The starting design is a minibinder of 82 residues and four helices. Its fourth helix lies across the strands of the target, a DUF1795 domain-containing protein from Burkholderiaceae, and against a target helix, while its other helices and loops add contacts around the edges.

Target sequence: MQQARYYTNEAAFTLPDDSYVDSSFNVIRLPQLNANLVISRGALKDGETLESSLDEQMRRLADQVAELHYSAKQPVTIGPQQDVAGFEMQNRFMRGKEPVYQYQLAWLLPGTRTMMALSYTRATALTDTDAAHWSAIKASIDFRSATRG

Starting design: SRREILFPALDAFFDEFDRTGGEGETDLAAFFERYFAEVDRRDDGPGAARRRALRREILEDVHRFILYFAALAAFVRLQRLR

Modelled complex:
Amino acid sequence: MQQARYYTNEAAFTLPDDSYVDSSFNVIRLPQLNANLVISRGALKDGETLESSLDEQMRRLADQVAELHYSAKQPVTIGPQQDVAGFEMQNRFMRGKEPVYQYQLAWLLPGTRTMMALSYTRATALTDTDAAHWSAIKASIDFRSATRG
Amino acid sequence: SRREILFPALDAFFDEFDRTGGEGETDLAAFFERYFAEVDRRDDGPGAARRRALRREILEDVHRFILYFAALAAFVRLQRLR
């Protein structure tokens, strides 16, 4: 059993087992932007691709919310070398009379079947200012390798 | 009916999240597992079998459909901040 170094925003510490599963879900409030940013993690099922998984996820969302509108998935690259493939999209939907507007980005961690996603969400229509913030977030993405003890 | 299960669970997640200032439960899947196990123990009325099946489906989905859950969680979060 090998040890692993685990990092949060606040601290780093050593886990006794490098085969841990990280299911953390981060909700970041951006009060000056009247927005939130959700960071989520998951895994592809055997036989799924990132693209087919995203298609299924949007079908599920359409079943749960009213008036879903979403853009076609746009391929993107991220990371400091701009070589990690992902997809981004915009969506808008209602629950009752309350709208939300989102930018979403999803990708696979390099060399794995681990998905990560960022979801930038507001209760009002996204503006050019929101697009600039979103672009800056995407451009800043960097990856940290898992460490073995 | 899936909405009737999922949205209260997301509300409960954010109740715990807000109560602890984000220091408590930050793992949605782990929270749903614990929360749904408690609900399953108490749910014995008409339709309980169907509701248990829906809760199990949600637990399976939360590890795979991260954009879907992020979209809904973000929405519930915004409603709670008003």
């Amino acid at each position: 059993m090998q040890q692993a170094r685990y990092y949060t925003n606040e601290a780093a510490f050593t886990l006794p087992d490098d085969s841990y599963v990280d299911s953390s879900f981060n909700v970041i409030r951006l009060p000056q932007l009247n927005a939130n940013l959700v960071i989520s993690r998951g895994a592809l099922k055997d036989g799924e691709t990132l693209e087919s998984s995203l298609d299924e996820q949007m079908r599920r969302l359409a079943d749960q919310v009213a008036e879903l509108h979403y853009s076609a998935k746009q391929p993107v690259t991220i990371g400091p070398q701009q070589d990690v493939a992902g997809f981004e999209m915009q969506n808008r939907f209602m629950r009752g009379k309350e709208p939300v507007y989102q930018y979403q980005l999803a990708w696979l961690l390099p060399g794995t079947r681990t998905m990560m996603a960022l979801s930038y969400t507001r209760a009002t229509a996204l503006t050019d200012t929101d697009a600039a913030h979103w672009s800056a977030i995407k451009a800043s993405i960097d990856f940290r390798s898992a460490t073995r003890g | 009916s899936r909405r009737e299960i999922l949205f209260p669970a997301l509300d409960a997640f954010f109740d715990e999240f807000d109560r602890t200032g984000g220091e408590g439960e930050t793992d949605l899947a782990a929270f749903f597992e614990r929360y749904f196990a408690e609900v399953d123990r108490r749910d014995d009325g008409p339709g309980a079998a169907r509701r248990r099946a829906l809760r199990r489906e949600i637990l399976e989905d939360v590890h795979r459909f991260i954009l879907y859950f992020a979209a809904l969680a973000a929405f519930v979060r915004l409603q709670r901040l008003r």

All structures and binding effects here are computed rather than measured, and may be mistaken. Every mutation is in the binder, and each mutant is compared with the template, the best design so far.

## Mutant 1

Q: What happens with tyrosine in place of Phe7, glutamine in place of both Asp27 and Phe75, and proline in place of Gln79?

A: The mutant is predicted to bind more weakly, and no reliable bound structure emerges. In the template, Phe75 rests on target Phe93, Arg95, Glu98 and Val100, while Gln79 hydrogen-bonds to target Arg95 and Glu98. Glutamine probably covers that patch poorly, and proline may break the fourth helix.

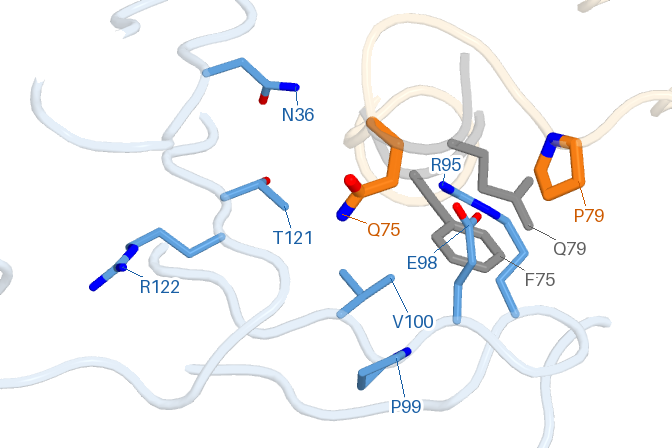
Glutamine in place of Phe75 and proline in place of Gln79 near target Arg95, Glu98 and Val100, with old side chains gray, new ones orange and target residues blue. Here and below, any dashes link polar atoms that lie close in one sampled model; only those that persist from model to model count as bonds in the text.

## Mutant 2

Q: What about lysine in place of Ile66 and tyrosine in place of Phe75?

A: The modelled interaction gets weaker, leaving the binder's placement uncertain. Ile66 begins the fourth helix, nestled against target Ser40, Arg41, Met115, Met116 and Ala117. Burying a charge there is probably costly, though the hydroxyl added at binder position 75 could also contribute.

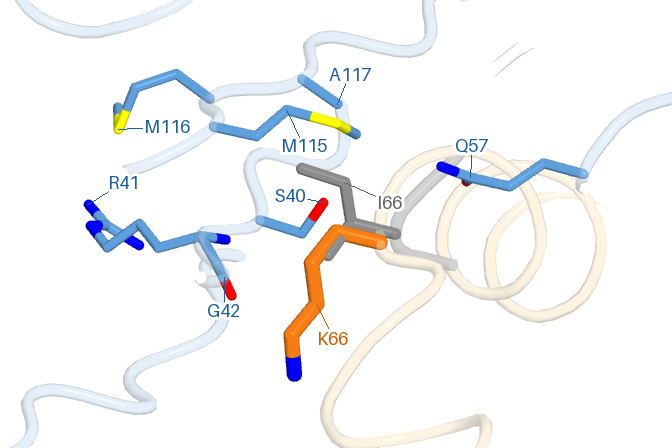
Lysine in place of Ile66, with target Ser40, Arg41, Met115 and Ala117.

## Mutant 3

Q: How do methionine in place of Arg64 and glycine in place of Ala70 fare?

A: Predicted binding is about the same, so the template stays. Arg64, ending the third helix, forms a salt bridge with target Glu48 but lies near the like-charged target Lys45. Methionine gives up both and leans on target Ala43 and Lys45, perhaps an even trade. Glycine only grazes target Val38, which Ala70 sits against.

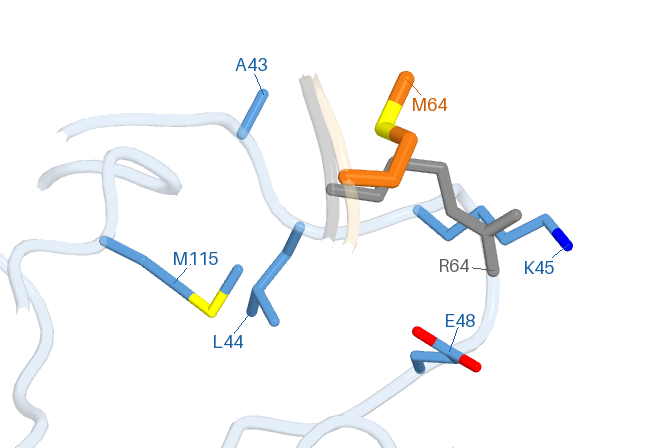
Methionine in place of Arg64, with target Ala43, Lys45 and Glu48.

## Mutant 4

Q: What follows from serine in place of Leu28, alanine in place of Asp61, leucine in place of Ala74 and methionine in place of Arg77?

A: Together they are predicted to impair binding, and the new contacts cannot be trusted. Serine probably gives up Leu28's nonpolar contact with target Phe25, and alanine cannot keep Asp61's salt bridge to target Arg60. Ala74 sits close to target Asn36 and Thr121, where leucine may be too bulky.

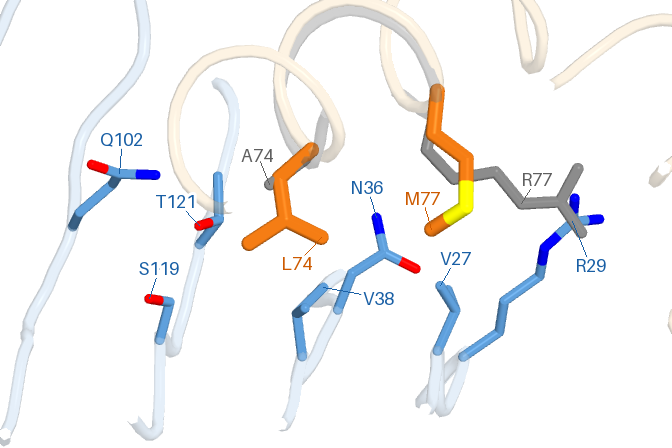
Leucine in place of Ala74 and methionine in place of Arg77, with target Val27, Asn36 and Thr121.

## Mutant 5

Q: What about asparagine in place of Arg2, glutamate in place of Arg3, arginine in place of Tyr68 and tyrosine in place of Phe75?

A: This mutant is predicted to bind more weakly, with no settled position on the target. The template's Tyr68 lies along target Arg60, Leu61 and Gln64, where arginine would bring positive charges together. Losing Arg3's hydrogen bonds to the backbone of target Asp63 and Gln64 may also matter.

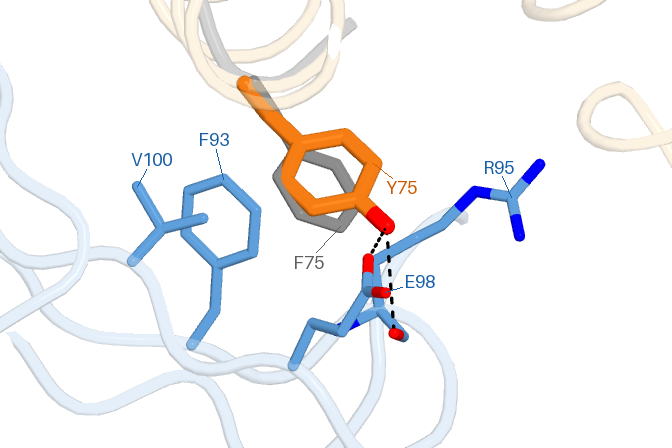
Tyrosine in place of Phe75, with target Phe93, Arg95 and Val100.

## Mutant 6

Q: What do leucine in place of Arg64 and isoleucine in place of Phe65 do?

A: They are predicted to impair binding, and the complex is poorly defined. Phe65, in the loop before the fourth helix, spreads across target Glu56, Gln57 and Arg60. Since mutant 3 tolerates losing Arg64, the missing ring is the likelier cause, although neither mutation is tested alone.

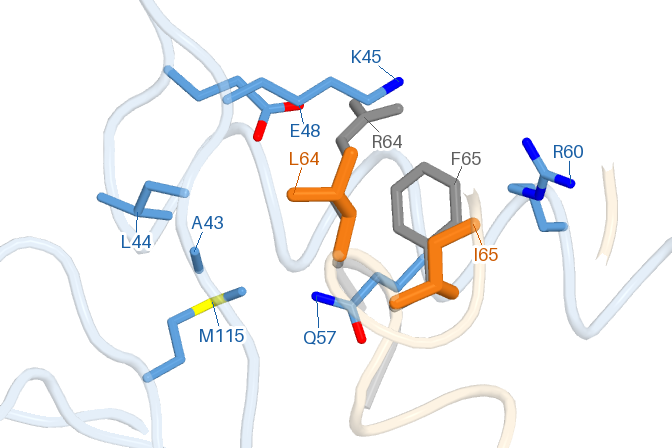
Leucine in place of Arg64 and isoleucine in place of Phe65, with target Lys45, Gln57 and Arg60.

## Mutant 7

Q: What comes of isoleucine in place of Phe65, glycine in place of Ala74, valine in place of Arg77 and glutamate in place of Gln79?

A: The modelled interaction gets weaker, with no dependable structure to show why. Beyond the loss of Phe65's ring, glycine and valine may destabilize the fourth helix. Glutamate would also put a negative charge beside target Glu98.

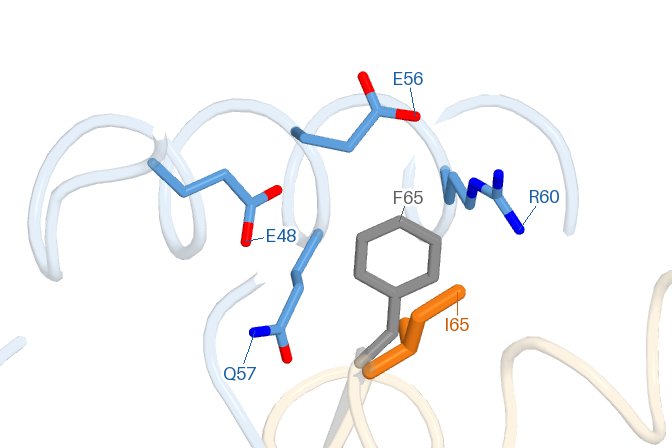
Isoleucine in place of Phe65, with target Glu56, Gln57 and Arg60.

## Mutant 8

Q: How about alanine in place of Asp61, glutamate in place of Ala70, methionine in place of Arg77 and arginine in place of Gln79?

A: Weaker binding is predicted, and the binder cannot be placed reliably. Ala70 faces the target's strands at Val38, where a long, charged side chain probably lacks room. Asp61's salt bridge is also removed, and the new arginine could repel target Arg95.

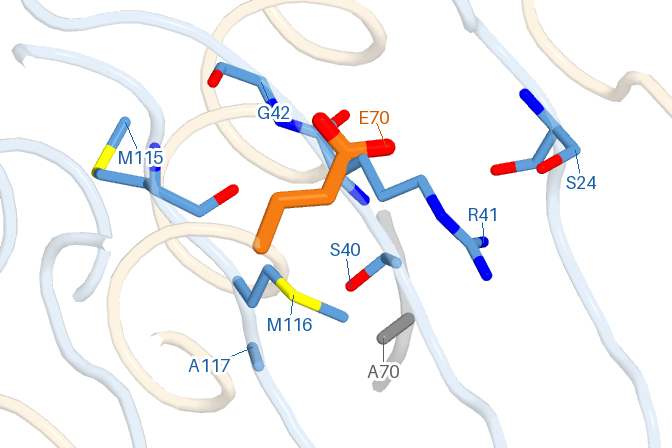
Glutamate in place of Ala70, with the mutant laid onto the template's pose and target Ser40, Arg41 and Met115 drawn.

## Mutant 9

Q: What happens with histidine in place of Arg3, tryptophan in place of Arg64, glutamate in place of Phe65 and alanine in place of Val76?

A: The set is predicted to impair binding and yields no convincing complex. Trading Phe65's ring for an acid near target Glu56 is a plausible cause. Val76 hardly reaches target Arg95, so its replacement probably matters less.

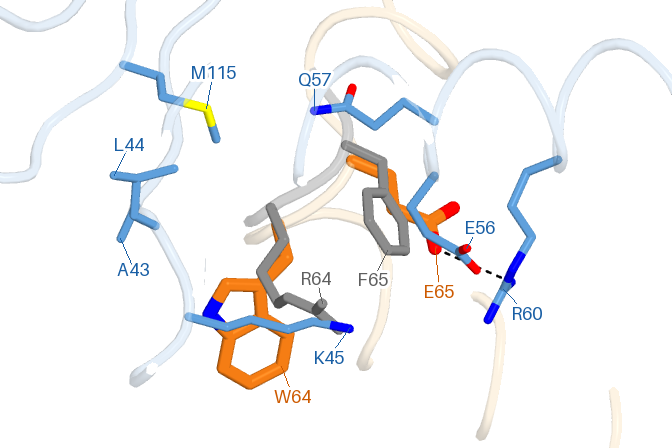
Tryptophan in place of Arg64 and glutamate in place of Phe65, with target Lys45, Glu56 and Arg60.

## Mutant 10

Q: What about glutamine in place of Phe65 and valine in place of Phe75?

A: The modelled interaction gets weaker, and its geometry is unclear. Two rings go at once, one from the target helix around Gln57 and one from the patch around target Phe93. Glutamine may be too polar for the first site, and valine too short for the second.

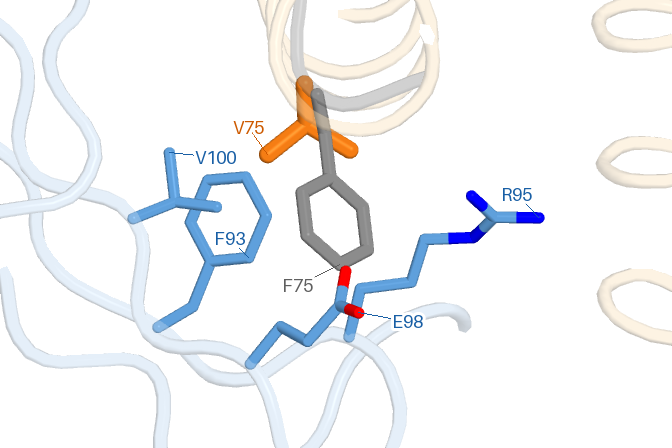
Valine in place of Phe75, with target Phe93, Arg95 and Val100.

## Mutant 11

Q: How do tyrosine in place of Phe7 and isoleucine in place of Phe65 fare?

A: The mutant is predicted to bind more weakly, without a trustworthy placement. Phe7, in the first helix, touches target Arg95, as tyrosine plausibly could. Suspicion falls on Phe65, whose replacement accompanies a weaker prediction each time, though always alongside other mutations.

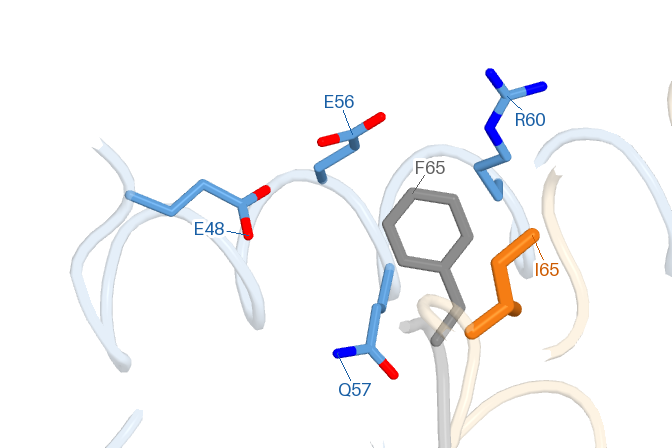
Isoleucine in place of Phe65, near target Glu48, Glu56, Gln57 and Arg60.

## Mutant 12

Q: What do arginine in place of Ile66 and lysine in place of Ala74 do?

A: They are predicted to impair binding, and no firm bound arrangement appears. Both original side chains point at the target's strands, Ile66 toward target Met115 and Ala117, and Ala74 toward target Thr121. Long, charged replacements would probably crowd these sites and shed water without compensation.

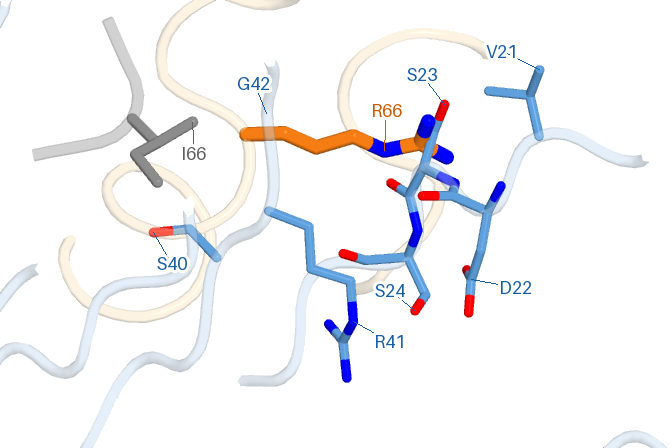
Arginine in place of Ile66, with the mutant laid onto the template's pose and target Asp22, Ser40 and Arg41 drawn.

## Mutant 13

Q: What follows from glutamate in place of Ala71 and isoleucine in place of Leu81?

A: The modelled interaction gets weaker, with the new contacts unresolved. Ala71 tucks against target Leu61 and Phe93, a nonpolar spot that probably rejects a larger, charged group. The change at Leu81, beside target Arg29, is chemically much milder.

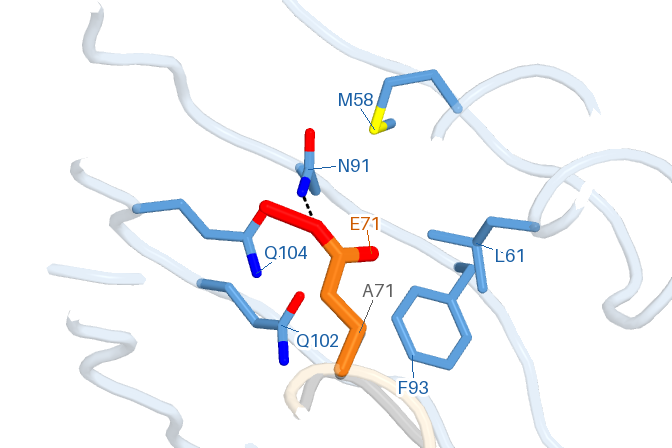
Glutamate in place of Ala71, with target Leu61, Phe93 and Gln102.

## Mutant 14

Q: What about methionine in place of Leu28, phenylalanine in place of both Arg64 and Leu67, and proline in place of Ile66?

A: This mutant is predicted to bind more tightly and becomes the template. Met28, in the second helix, keeps the contact with target Phe25. Pro66 retains the backbone hydrogen bond to target Ser40, loses the one to target Gln57, and fits against target Arg41, Gly42 and Met115. Proline suits the start of a helix and may stiffen this one in its bound shape.

Phe67 extends leucine's contacts to target Met58, Met89 and Leu105, while Phe64 rests on target Ala43 and Lys45 without a salt bridge. This comparison cannot say which mutation helps.

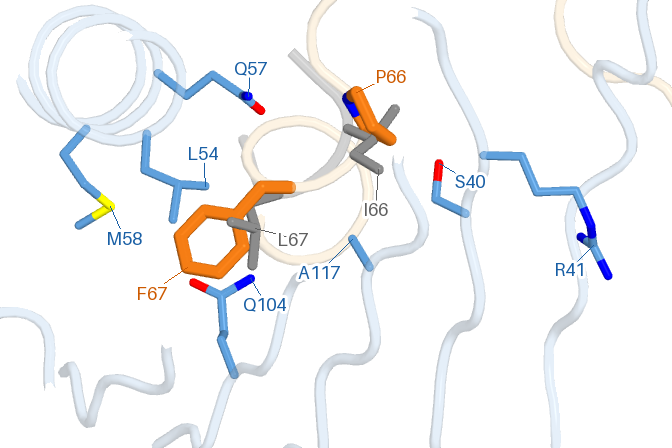
Phenylalanine in place of Leu67 and proline in place of Ile66, with target Ser40, Leu54, Met58 and Gln104.

## Mutant 15

Q: What happens with arginine in place of Phe64 and leucine in place of Phe67?

A: The modelled interaction gets much stronger, and this mutant takes over as the template. Arg64 regains its salt bridge to target Glu48. Leu67 touches less of the target than phenylalanine, but still meets target Leu54 and keeps its backbone hydrogen bonds to target Gln57 and Gln104. The ring may crowd that pocket, or arginine may suit the charged rim better than phenylalanine.

Only Met28 and Pro66 now differ from the start, so that pair accounts for the predicted gain over it. An improved mutant can evidently carry mutations that hold it back.

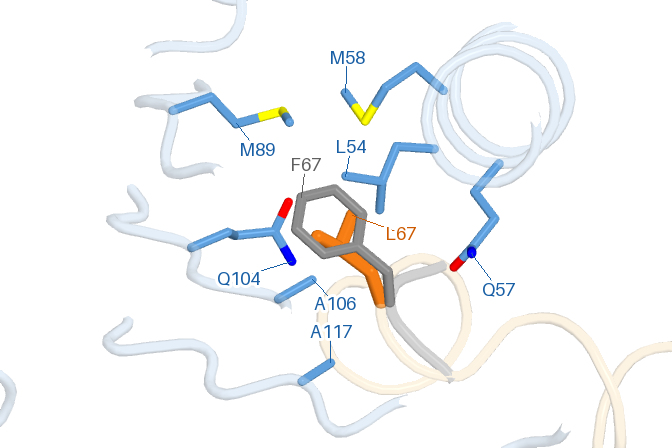
Leucine in place of Phe67, with target Leu54, Met58, Met89 and Gln104.

## Mutant 16

Q: How do histidine in place of Asp61 and lysine in place of Phe75 fare?

A: They are predicted to impair binding greatly, and the template stays. Histidine loses the salt bridge to target Arg60 and scarcely reaches it. Lys75 makes a backbone hydrogen bond to target Asn36 but abandons the ring's packing against target Phe93, Arg95 and Val100. Either loss could explain the result.

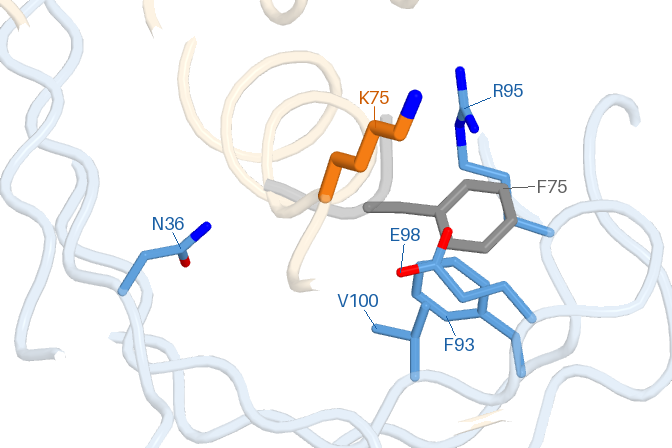
Lysine in place of Phe75, with target Asn36, Phe93, Arg95 and Val100.

## Mutant 17

Q: What comes of lysine in place of Arg3, proline in place of both Asp61 and Leu67, and serine in place of Ala73?

A: The mutant is predicted to bind far more weakly, with no credible bound structure. Proline lacks a backbone amide hydrogen, so it may disrupt Leu67's hydrogen bonding with target Gln57 and Gln104. At binder position 61 it removes a salt bridge and may kink the third helix.

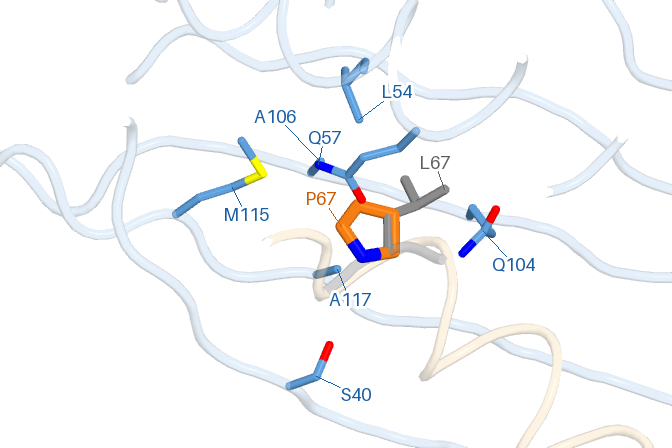
Proline in place of Leu67, with target Leu54, Gln57 and Gln104.

## Mutant 18

Q: What do arginine in place of Glu25 and leucine in place of Phe75 do?

A: They are predicted to improve binding, and both enter the template. The binder's Glu25, in the loop after the first helix, sits near the like charges of target Glu10 and Asp22. Arginine instead forms a salt bridge with target Asp22 and hydrogen-bonds to target Tyr6, Ser24 and the backbone of Tyr7, although it approaches target Arg41.

Leu75 preserves the packing against target Phe93, Arg95 and Val100, so a ring appears unnecessary there. The contacts suggest arginine drives the gain, but no mutant isolates it.

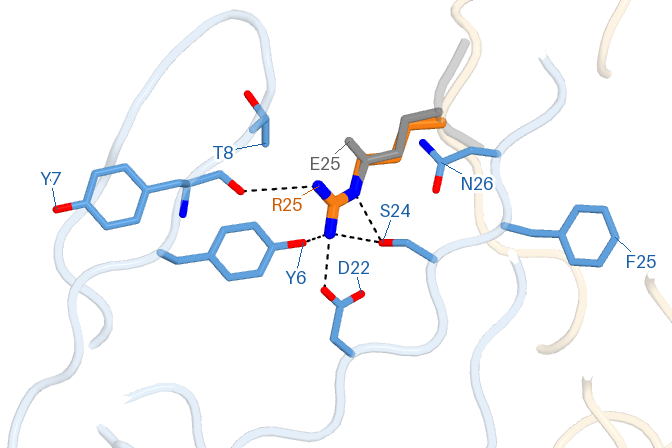
Arginine in place of Glu25, with target Tyr6, Tyr7, Asp22 and Ser24.

## Mutant 19

Q: What about methionine in place of Tyr68 and glutamate in place of Leu78?

A: The modelled interaction gets much weaker, so neither is kept. Methionine still meets target Arg60 and Leu61 but loses tyrosine's packing against target Gln57 and Gln64. Leu78 lies on target Thr121, Arg122 and Ala123, whereas glutamate finds no lasting partner. The binder's first helix also loses contacts, suggesting a wider loosening.

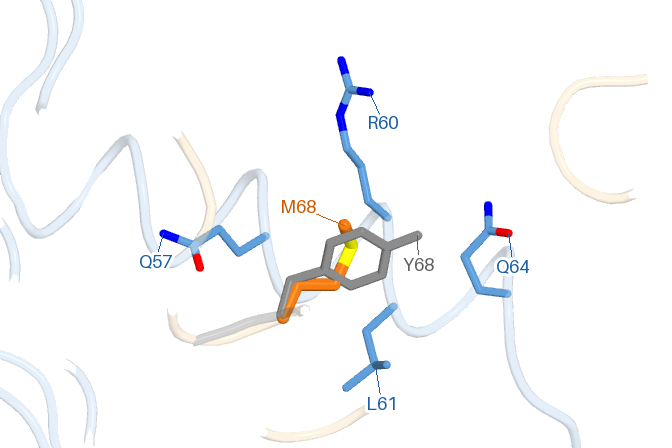
Methionine in place of Tyr68, with target Gln57, Arg60, Leu61 and Gln64.

## What the predictions favor

The best design overall is mutant 18, predicted to bind far more tightly than the start. It carries arginine in place of Glu25, methionine in place of Leu28, proline in place of Ile66 and leucine in place of Phe75.

Final design: SRREILFPALDAFFDEFDRTGGEGRTDMAAFFERYFAEVDRRDDGPGAARRRALRREILEDVHRFPLYFAALAALVRLQRLR

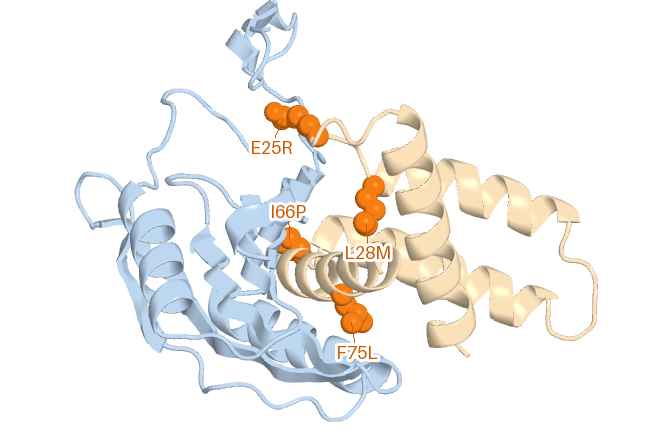
The final complex, with the target pale blue, the binder pale orange and side chains that differ from the start as orange spheres.

The predictions favor an interface carried by the binder's fourth helix and the loop before it: rings at 65 and 68, proline at 66, leucines at 67, 75 and 78, and small residues at 70, 71 and 74. Around this core they favor a nonpolar side chain at binder position 28, against target Phe25, and complementary charges, with binder Arg25 facing target Asp22, binder Asp61 facing target Arg60 and, less critically, binder Arg64 facing target Glu48.

Because the mutations come in groups, these preferences are inferences. The predictions argue against charges at the packed binder positions 66, 70, 71, 74, 75 and 78, against removing the rings at 65 and 68, and against proline at 61, 67 or 79.